# Fitting a minibinder to a DUF4162 domain

This site asks a binder to cover greasy side chains while accommodating the charges around them. The target, a DUF4162 domain-containing protein from Lentibacillus, presents leucine, methionine, phenylalanine and valine on a helix, beside strands and another helix that mix hydrophobic and charged groups. Every structure and binding outcome here comes from computation, not experiment.

Target sequence: MEALREKYQIAKIELSFDGNLRDYQKKVEALSAVTACYTDQSRLHVTVEDMAEARRHILAAASAEEWPLTSFSINRASLEDMFMKAVNS

Starting minibinder, 77 residues: SRSREAARRFFREMAVRFVEERRRRGLPSASDEEVVELFRAHGFWLIVRMILRERGLPNLSPEEMREAAREGVAESQ

Predicted starting complex, target first:
């Protein structure tokens, strides 16, 4: 486990909405470019394999359905970060 | 095949380690399915697939990944 902590990272998109975050979580999860997502600190954290594809799909859906997005940020998560988040959930 | 079995075993072992880490930190018990969902939702599907690819092992389908994770969680809890 220790040898894996520093080597592997995944891409994440973090979204905030004006309104009920839960209303949009299932819609985001249904996008083909989205692998998984979870809620933490009033943000939706979206794990993705292909960032360009996921960004395009999320923004297209948000525009078509007029989602009240208030922030869209891109981050990376190490194995250690993933363990800290998942364990504390 | 033997390579697919190895990929499933590796995935299962990652789920076992996840449960063991939760226990080490004194976190409360959760159902097997809740733990599997936490494992999936926080991106472990992606990280394990990256490792499998680097090792030349085959990708697993989402259902294969879920079953392997369930097996690991059940063994550990």
């Amino acid at each position: 486990m220790e040898a894996l902590r520093e080597k592997y990272q995944i891409a994440k998109i973090e979204l905030s909405f004006d309104g009920n975050l839960r209303d949009y979580q299932k819609k985001v999860e249904a996008l083909s470019a989205v692998t998984a997502c979870y809620t933490d600190q009033s943000r939706l954290h979206v794990t993705v394999e292909d960032m360009a594809e996921a960004r395009r799909h999320i923004l297209a859906a948000a525009s078509a359905e007029e989602w009240p997005l208030t922030s869209f940020s891109i981050n990376r998560a190490s194995l250690e970060d993933m363990f800290m988040k998942a364990v504390n959930s | 095949s033997r390579s697919r079995e190895a990929a499933r075993r590796f995935f299962r072992e990652m789920a076992v380690r996840f449960v063991e880490e939760r226990r080490r930190r004194g976190l409360p018990s959760a159902s097997d399915e809740e733990v599997v969902e936490l494992f999936r939702a926080h991106g472990f599907w992606l990280i394990v697939r990256m490792i499998l690819r680097e090792r030349g092992l085959p990708n697993l389908s989402p259902e294969e990944m879920r079953e392997a994770a369930r097996e690991g969680v059940a063994e550990s809890q």

Each variant is made from the best design so far, called the reference. Target residues are labelled as such; all others belong to the binder.

## Helix 3 and the binder's tail

Ile47→Tyr changes a helix 3 residue nestled against target Tyr8, Ile10, Leu79 and Met82. Compared with the reference, the variant is predicted to bind more weakly. No reliable pose emerges, but a long aromatic side chain with a polar tip may fit this hydrophobic spot poorly.

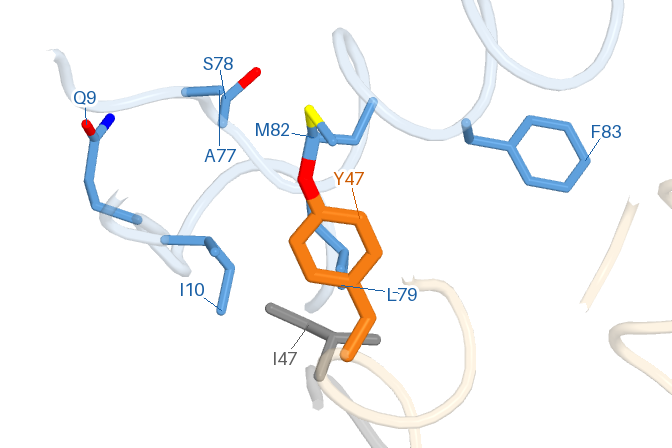
Ile47→Tyr near target Ile10, Leu79 and Met82, with the old side chain gray, the new one orange and target residues blue. Dashes in these pictures mark polar contacts in a single prediction; only those that persist from model to model count as bonds in the text.

Ser76→Pro alters the tail, where serine has no steady target contact. The variant performs far better in the prediction and becomes the reference. Proline makes no steady contact either, and the one new encounter, Arg17 near target Arg5, pairs like charges. The contacts do not explain the gain.

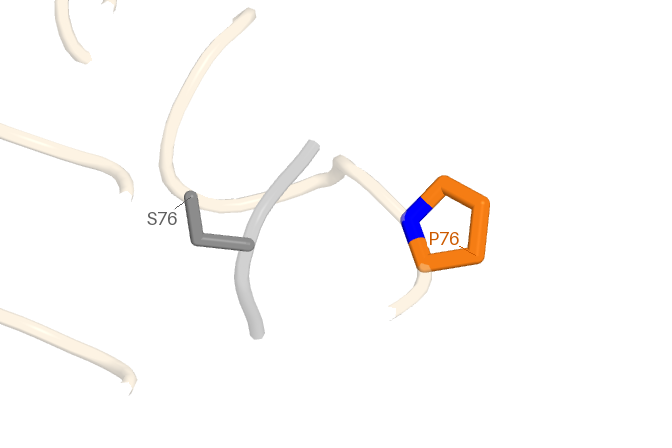
Ser76→Pro with the binders superimposed and no target residue close enough to draw.

Trp45→Phe shrinks a helix 3 aromatic that has no lasting contact with the target. The mutation is predicted to strongly disfavor binding. The variant's placement is uncertain; perhaps tryptophan supports the binder's own structure.

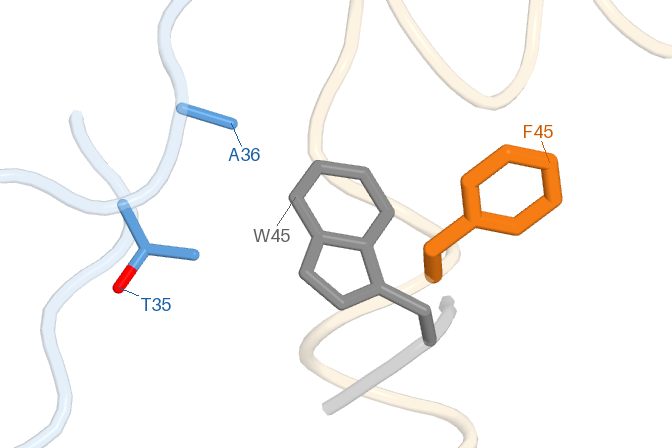
Trp45→Phe overlaid on the reference pose, near target Thr35 and Ala36.

## The charged side chains of helix 1

Glu13→Arg comes with Glu21→Tyr. Glu13 grazes target Met1, while Glu21 rests on target Phe83 and Val87. Relative to the reference, predicted binding is far weaker, with no dependable pose. Losing two acids might upset this arginine-rich helix, though neither mutation can be singled out.

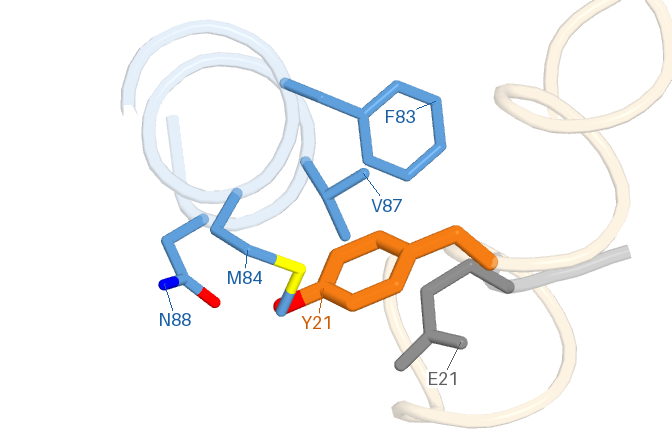
Glu21→Tyr overlaid on the reference pose, near target Phe83, Met84 and Val87.

Arg17→Glu is paired with Trp45→Gln. Arg17 lies against target Met1 and Phe83, near target Arg5, and forms a salt bridge with target Glu80; Trp45 has no steady target partner. The variant performs far worse in the prediction and cannot be placed confidently. Charge reversal would forfeit the bridge, but losing tryptophan could suffice, as Trp45→Phe suggests.

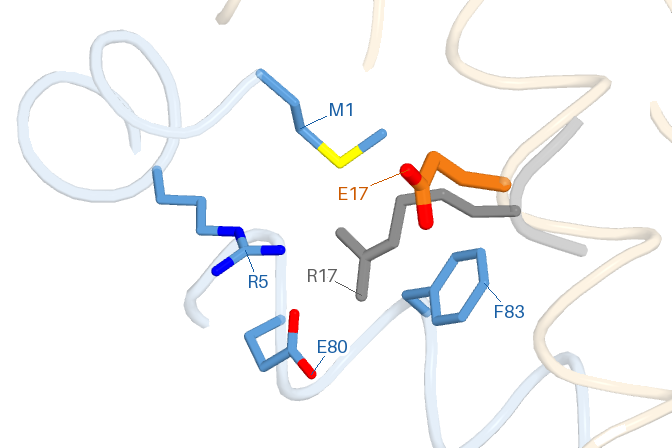
Arg17→Glu overlaid on the reference pose, near target Arg5, Glu80 and Phe83.

Arg25→Asn accompanies Ala41→Gln. Arg25 touches target Val87 and hydrogen-bonds to target Asn88, while Ala41, on helix 2, brushes target Ala36, Cys37 and Tyr38. Together they are expected to strongly disfavor binding. With no trustworthy pose, lost reach at 25 and crowding at 41 both remain possible.

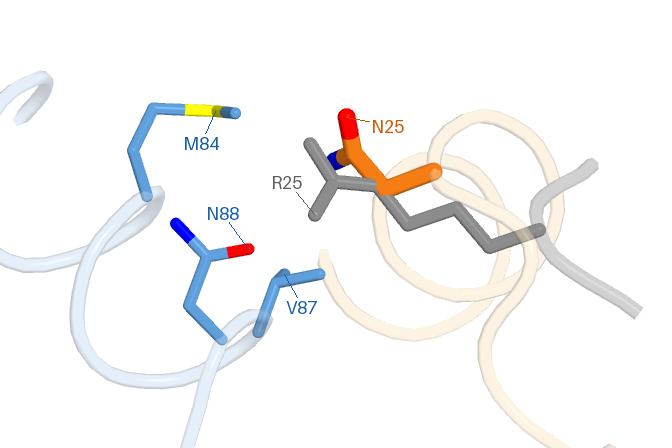
Arg25→Asn overlaid on the reference pose, near target Val87 and Asn88.

Glu13→Val and Glu21→Asn revisit the glutamates, the first beside target Met1 and the second on target Phe83 and Val87. This variant is computed to bind far more weakly than the reference, and its pose is unresolved. Both replacements suit helices less well than glutamate, and again two acids are lost.

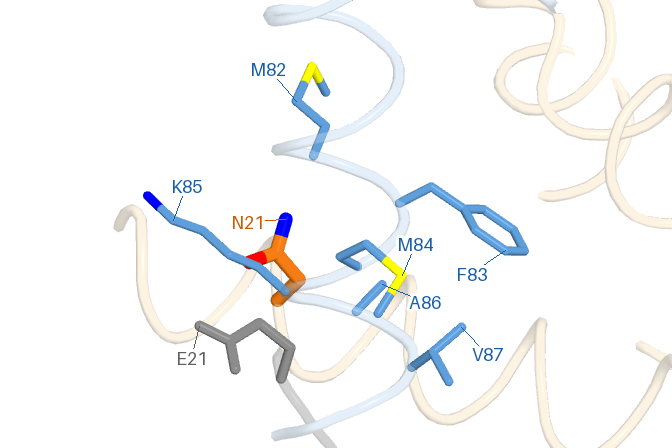
Glu21→Asn near target Phe83, Met84 and Val87.

## The contact faces of helices 2 and 3

Ile51→Arg replaces a helix 3 side chain that leans on target Tyr8. The variant performs far worse in the model, with no reliable arrangement of the chains. A flexible, charged residue probably covers the aromatic ring less well than isoleucine.

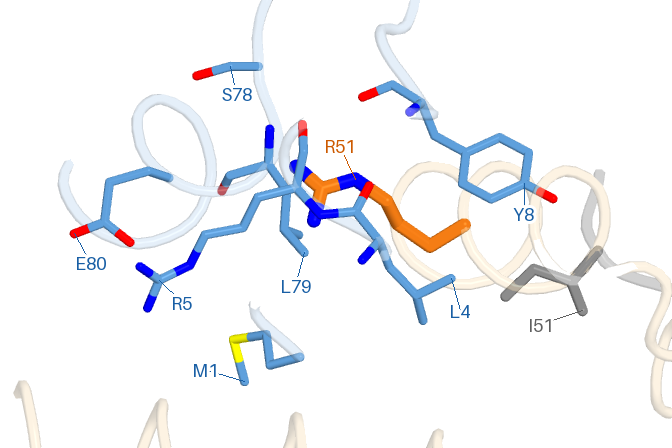
Ile51→Arg overlaid on the reference pose, near target Leu4, Arg5 and Tyr8.

Arg40→Lys comes with Glu54→Arg. Arg40, on helix 2, just reaches target Ala36; Glu54, on helix 3, forms a salt bridge with target Lys7 and a hydrogen bond with target Tyr8. The pair strongly disfavors predicted binding and leaves the pose uncertain. Repulsion between Arg54 and target Lys7 is plausible, but is not tested alone.

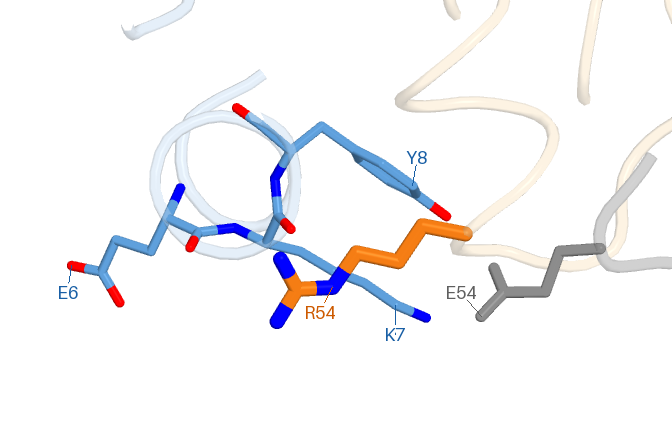
Glu54→Arg overlaid on the reference pose, near target Lys7 and Tyr8.

His42→Arg changes a helix 2 residue that fits against target Tyr38, Lys85 and Ala86 and hydrogen-bonds to target Ser89. Beside the reference, the variant is expected to bind far more weakly. Its contacts cannot be assigned, but arginine may be a poor substitute for a compact polar ring.

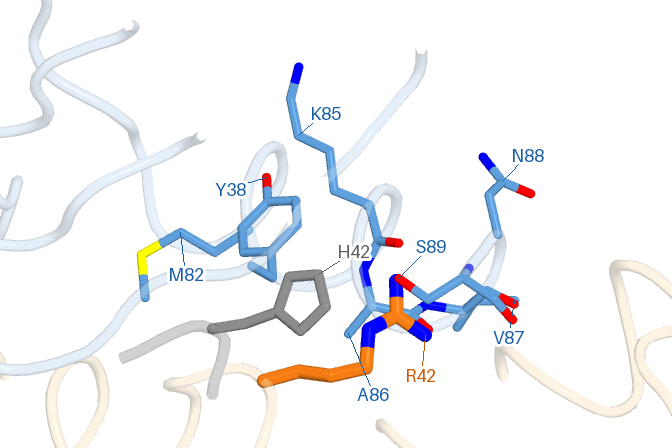
His42→Arg overlaid on the reference pose, near target Tyr38, Lys85 and Ser89.

Met50→Ile alters a helix 3 contact with target Tyr8 and Ile10. Modelled performance is far worse, and no convincing pose appears. Both residues are hydrophobic, so methionine's reach and flexibility may be what matter.

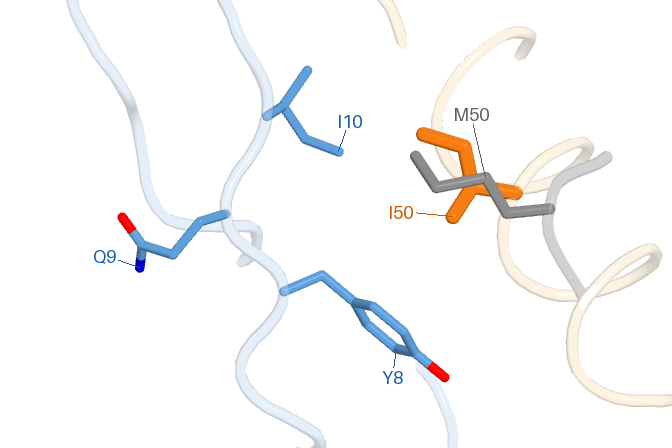
Met50→Ile near target Tyr8, Gln9 and Ile10.

His42→Leu returns to the histidine among target Tyr38, Lys85, Ala86 and Ser89. The mutation is computed to strongly disfavor binding, again without a dependable pose. Since charged and greasy replacements both lose, the site may need histidine's shape and hydrogen-bond geometry together.

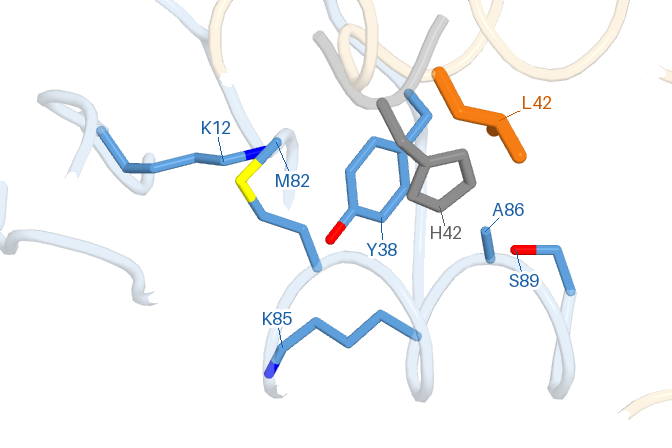
His42→Leu overlaid on the reference pose, near target Tyr38, Ala86 and Ser89.

## Across helices 1 and 3

Arg17→Lys is combined with Arg53→His. Arg17 bridges to target Glu80 and touches target Met1 and Phe83, whereas Arg53 only skims target Glu49. Predicted binding is far weaker than for the reference, and the placement is unclear. Keeping a positive charge at 17 does not protect this pair, though either mutation could be responsible.

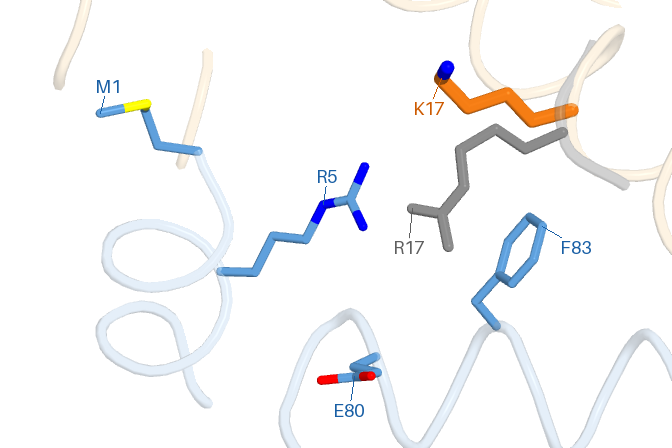
Arg17→Lys near target Met1, Arg5, Glu80 and Phe83.

Ala15→Arg on helix 1 and Arg55→Glu on helix 3 change residues with no steady target contact. The variant performs far better in the prediction and becomes the reference, retaining Pro76. Neither new side chain steadily engages the target, but Arg22 gains a hydrogen bond to the backbone of target Ser89. The new charges might help position the binder's helices, although their separate contributions are unknown.

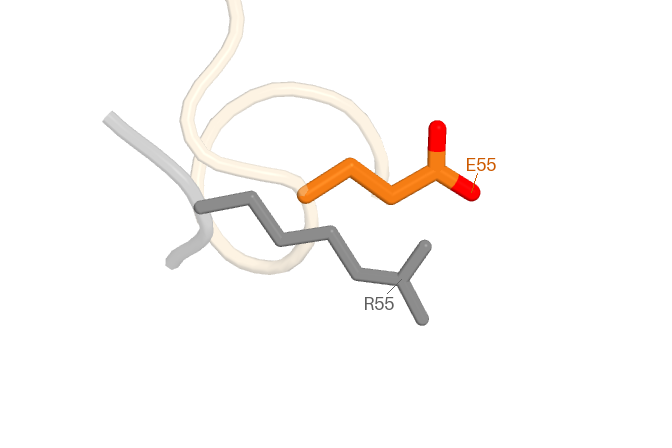
Arg55→Glu, with no target residue close enough to draw.

Glu54→Trp replaces the polar partner of target Lys7 and Tyr8. Applied to the reference, it is predicted to disfavor binding. Tryptophan lies against target Lys7, and Leu46 gains contact with target Val48, but the salt bridge and hydrogen bond disappear. The added packing apparently cannot repay that loss, a reading consistent with the Arg54 variant.

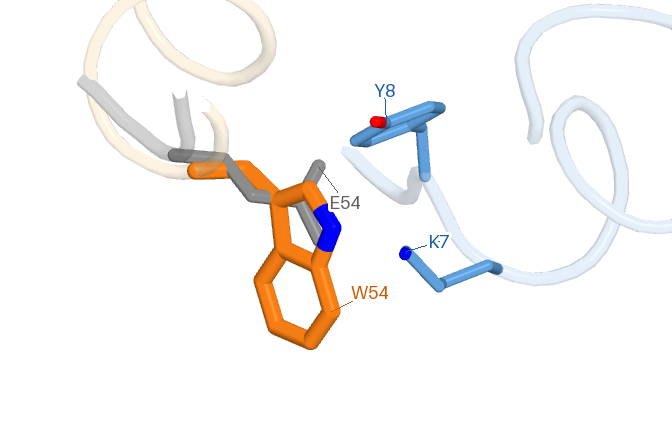
Glu54→Trp near target Lys7 and Tyr8.

Glu21→Val comes with Leu46→Val. Glu21 now touches target Phe83, Met84 and Val87, and Leu46 touches target Ile10 and Glu49. Compared with the reference, modelled binding is far weaker. Val21 loses target Met84 while keeping its other partners, and Val46 meets only target Thr35. Arg22 loses its bond to target Ser89, and Arg17 is no longer near target Arg5. Shorter side chains may loosen the fit, but neither mutation is isolated.

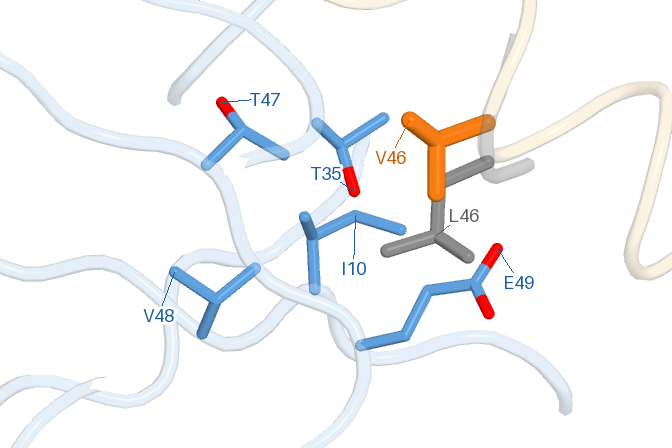
Leu46→Val near target Ile10, Thr35 and Glu49.

## The whole interface

The best design carries Ala15→Arg, Arg55→Glu and Ser76→Pro. It has a confidently modelled interface and is predicted to bind far better than the start.

Final sequence: SRSREAARRFFREMRVRFVEERRRRGLPSASDEEVVELFRAHGFWLIVRMILREEGLPNLSPEEMREAAREGVAEPQ

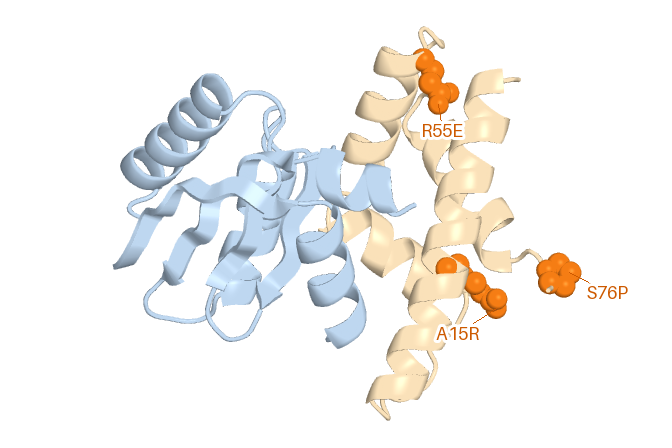
The final complex, with the target pale blue, the binder pale orange and side chains that differ from the start as orange spheres.

The predictions favor a closely fitted hydrophobic center. Phe18 and Phe44 cover the target helix around its Phe83, while Leu46, Ile47, Met50 and Ile51 together cover target Tyr8 and Ile10. Single mutations support keeping isoleucine at 47 and 51 and methionine at 50; the two phenylalanines are untested.

Around that center, the predictions favor histidine at 42 and an acid at 54, facing target Lys7 and Tyr8. The final model also lays Glu21 along the target helix, hydrogen-bonds Arg22 and Arg25 to the target's C-terminal end, and pairs Arg17 with target Glu80, Arg40 with target Glu29, and Arg49 and Arg53 with target Glu49. None of these latter positions is tested alone.

The computed results argue against aromatic bulk at 47, positive charge at 51, branching near the backbone at 50, and replacing Trp45 merely because it lacks a steady target contact. They favor preserving the contact residues and exploring cautiously outside the interface, where all the retained mutations lie.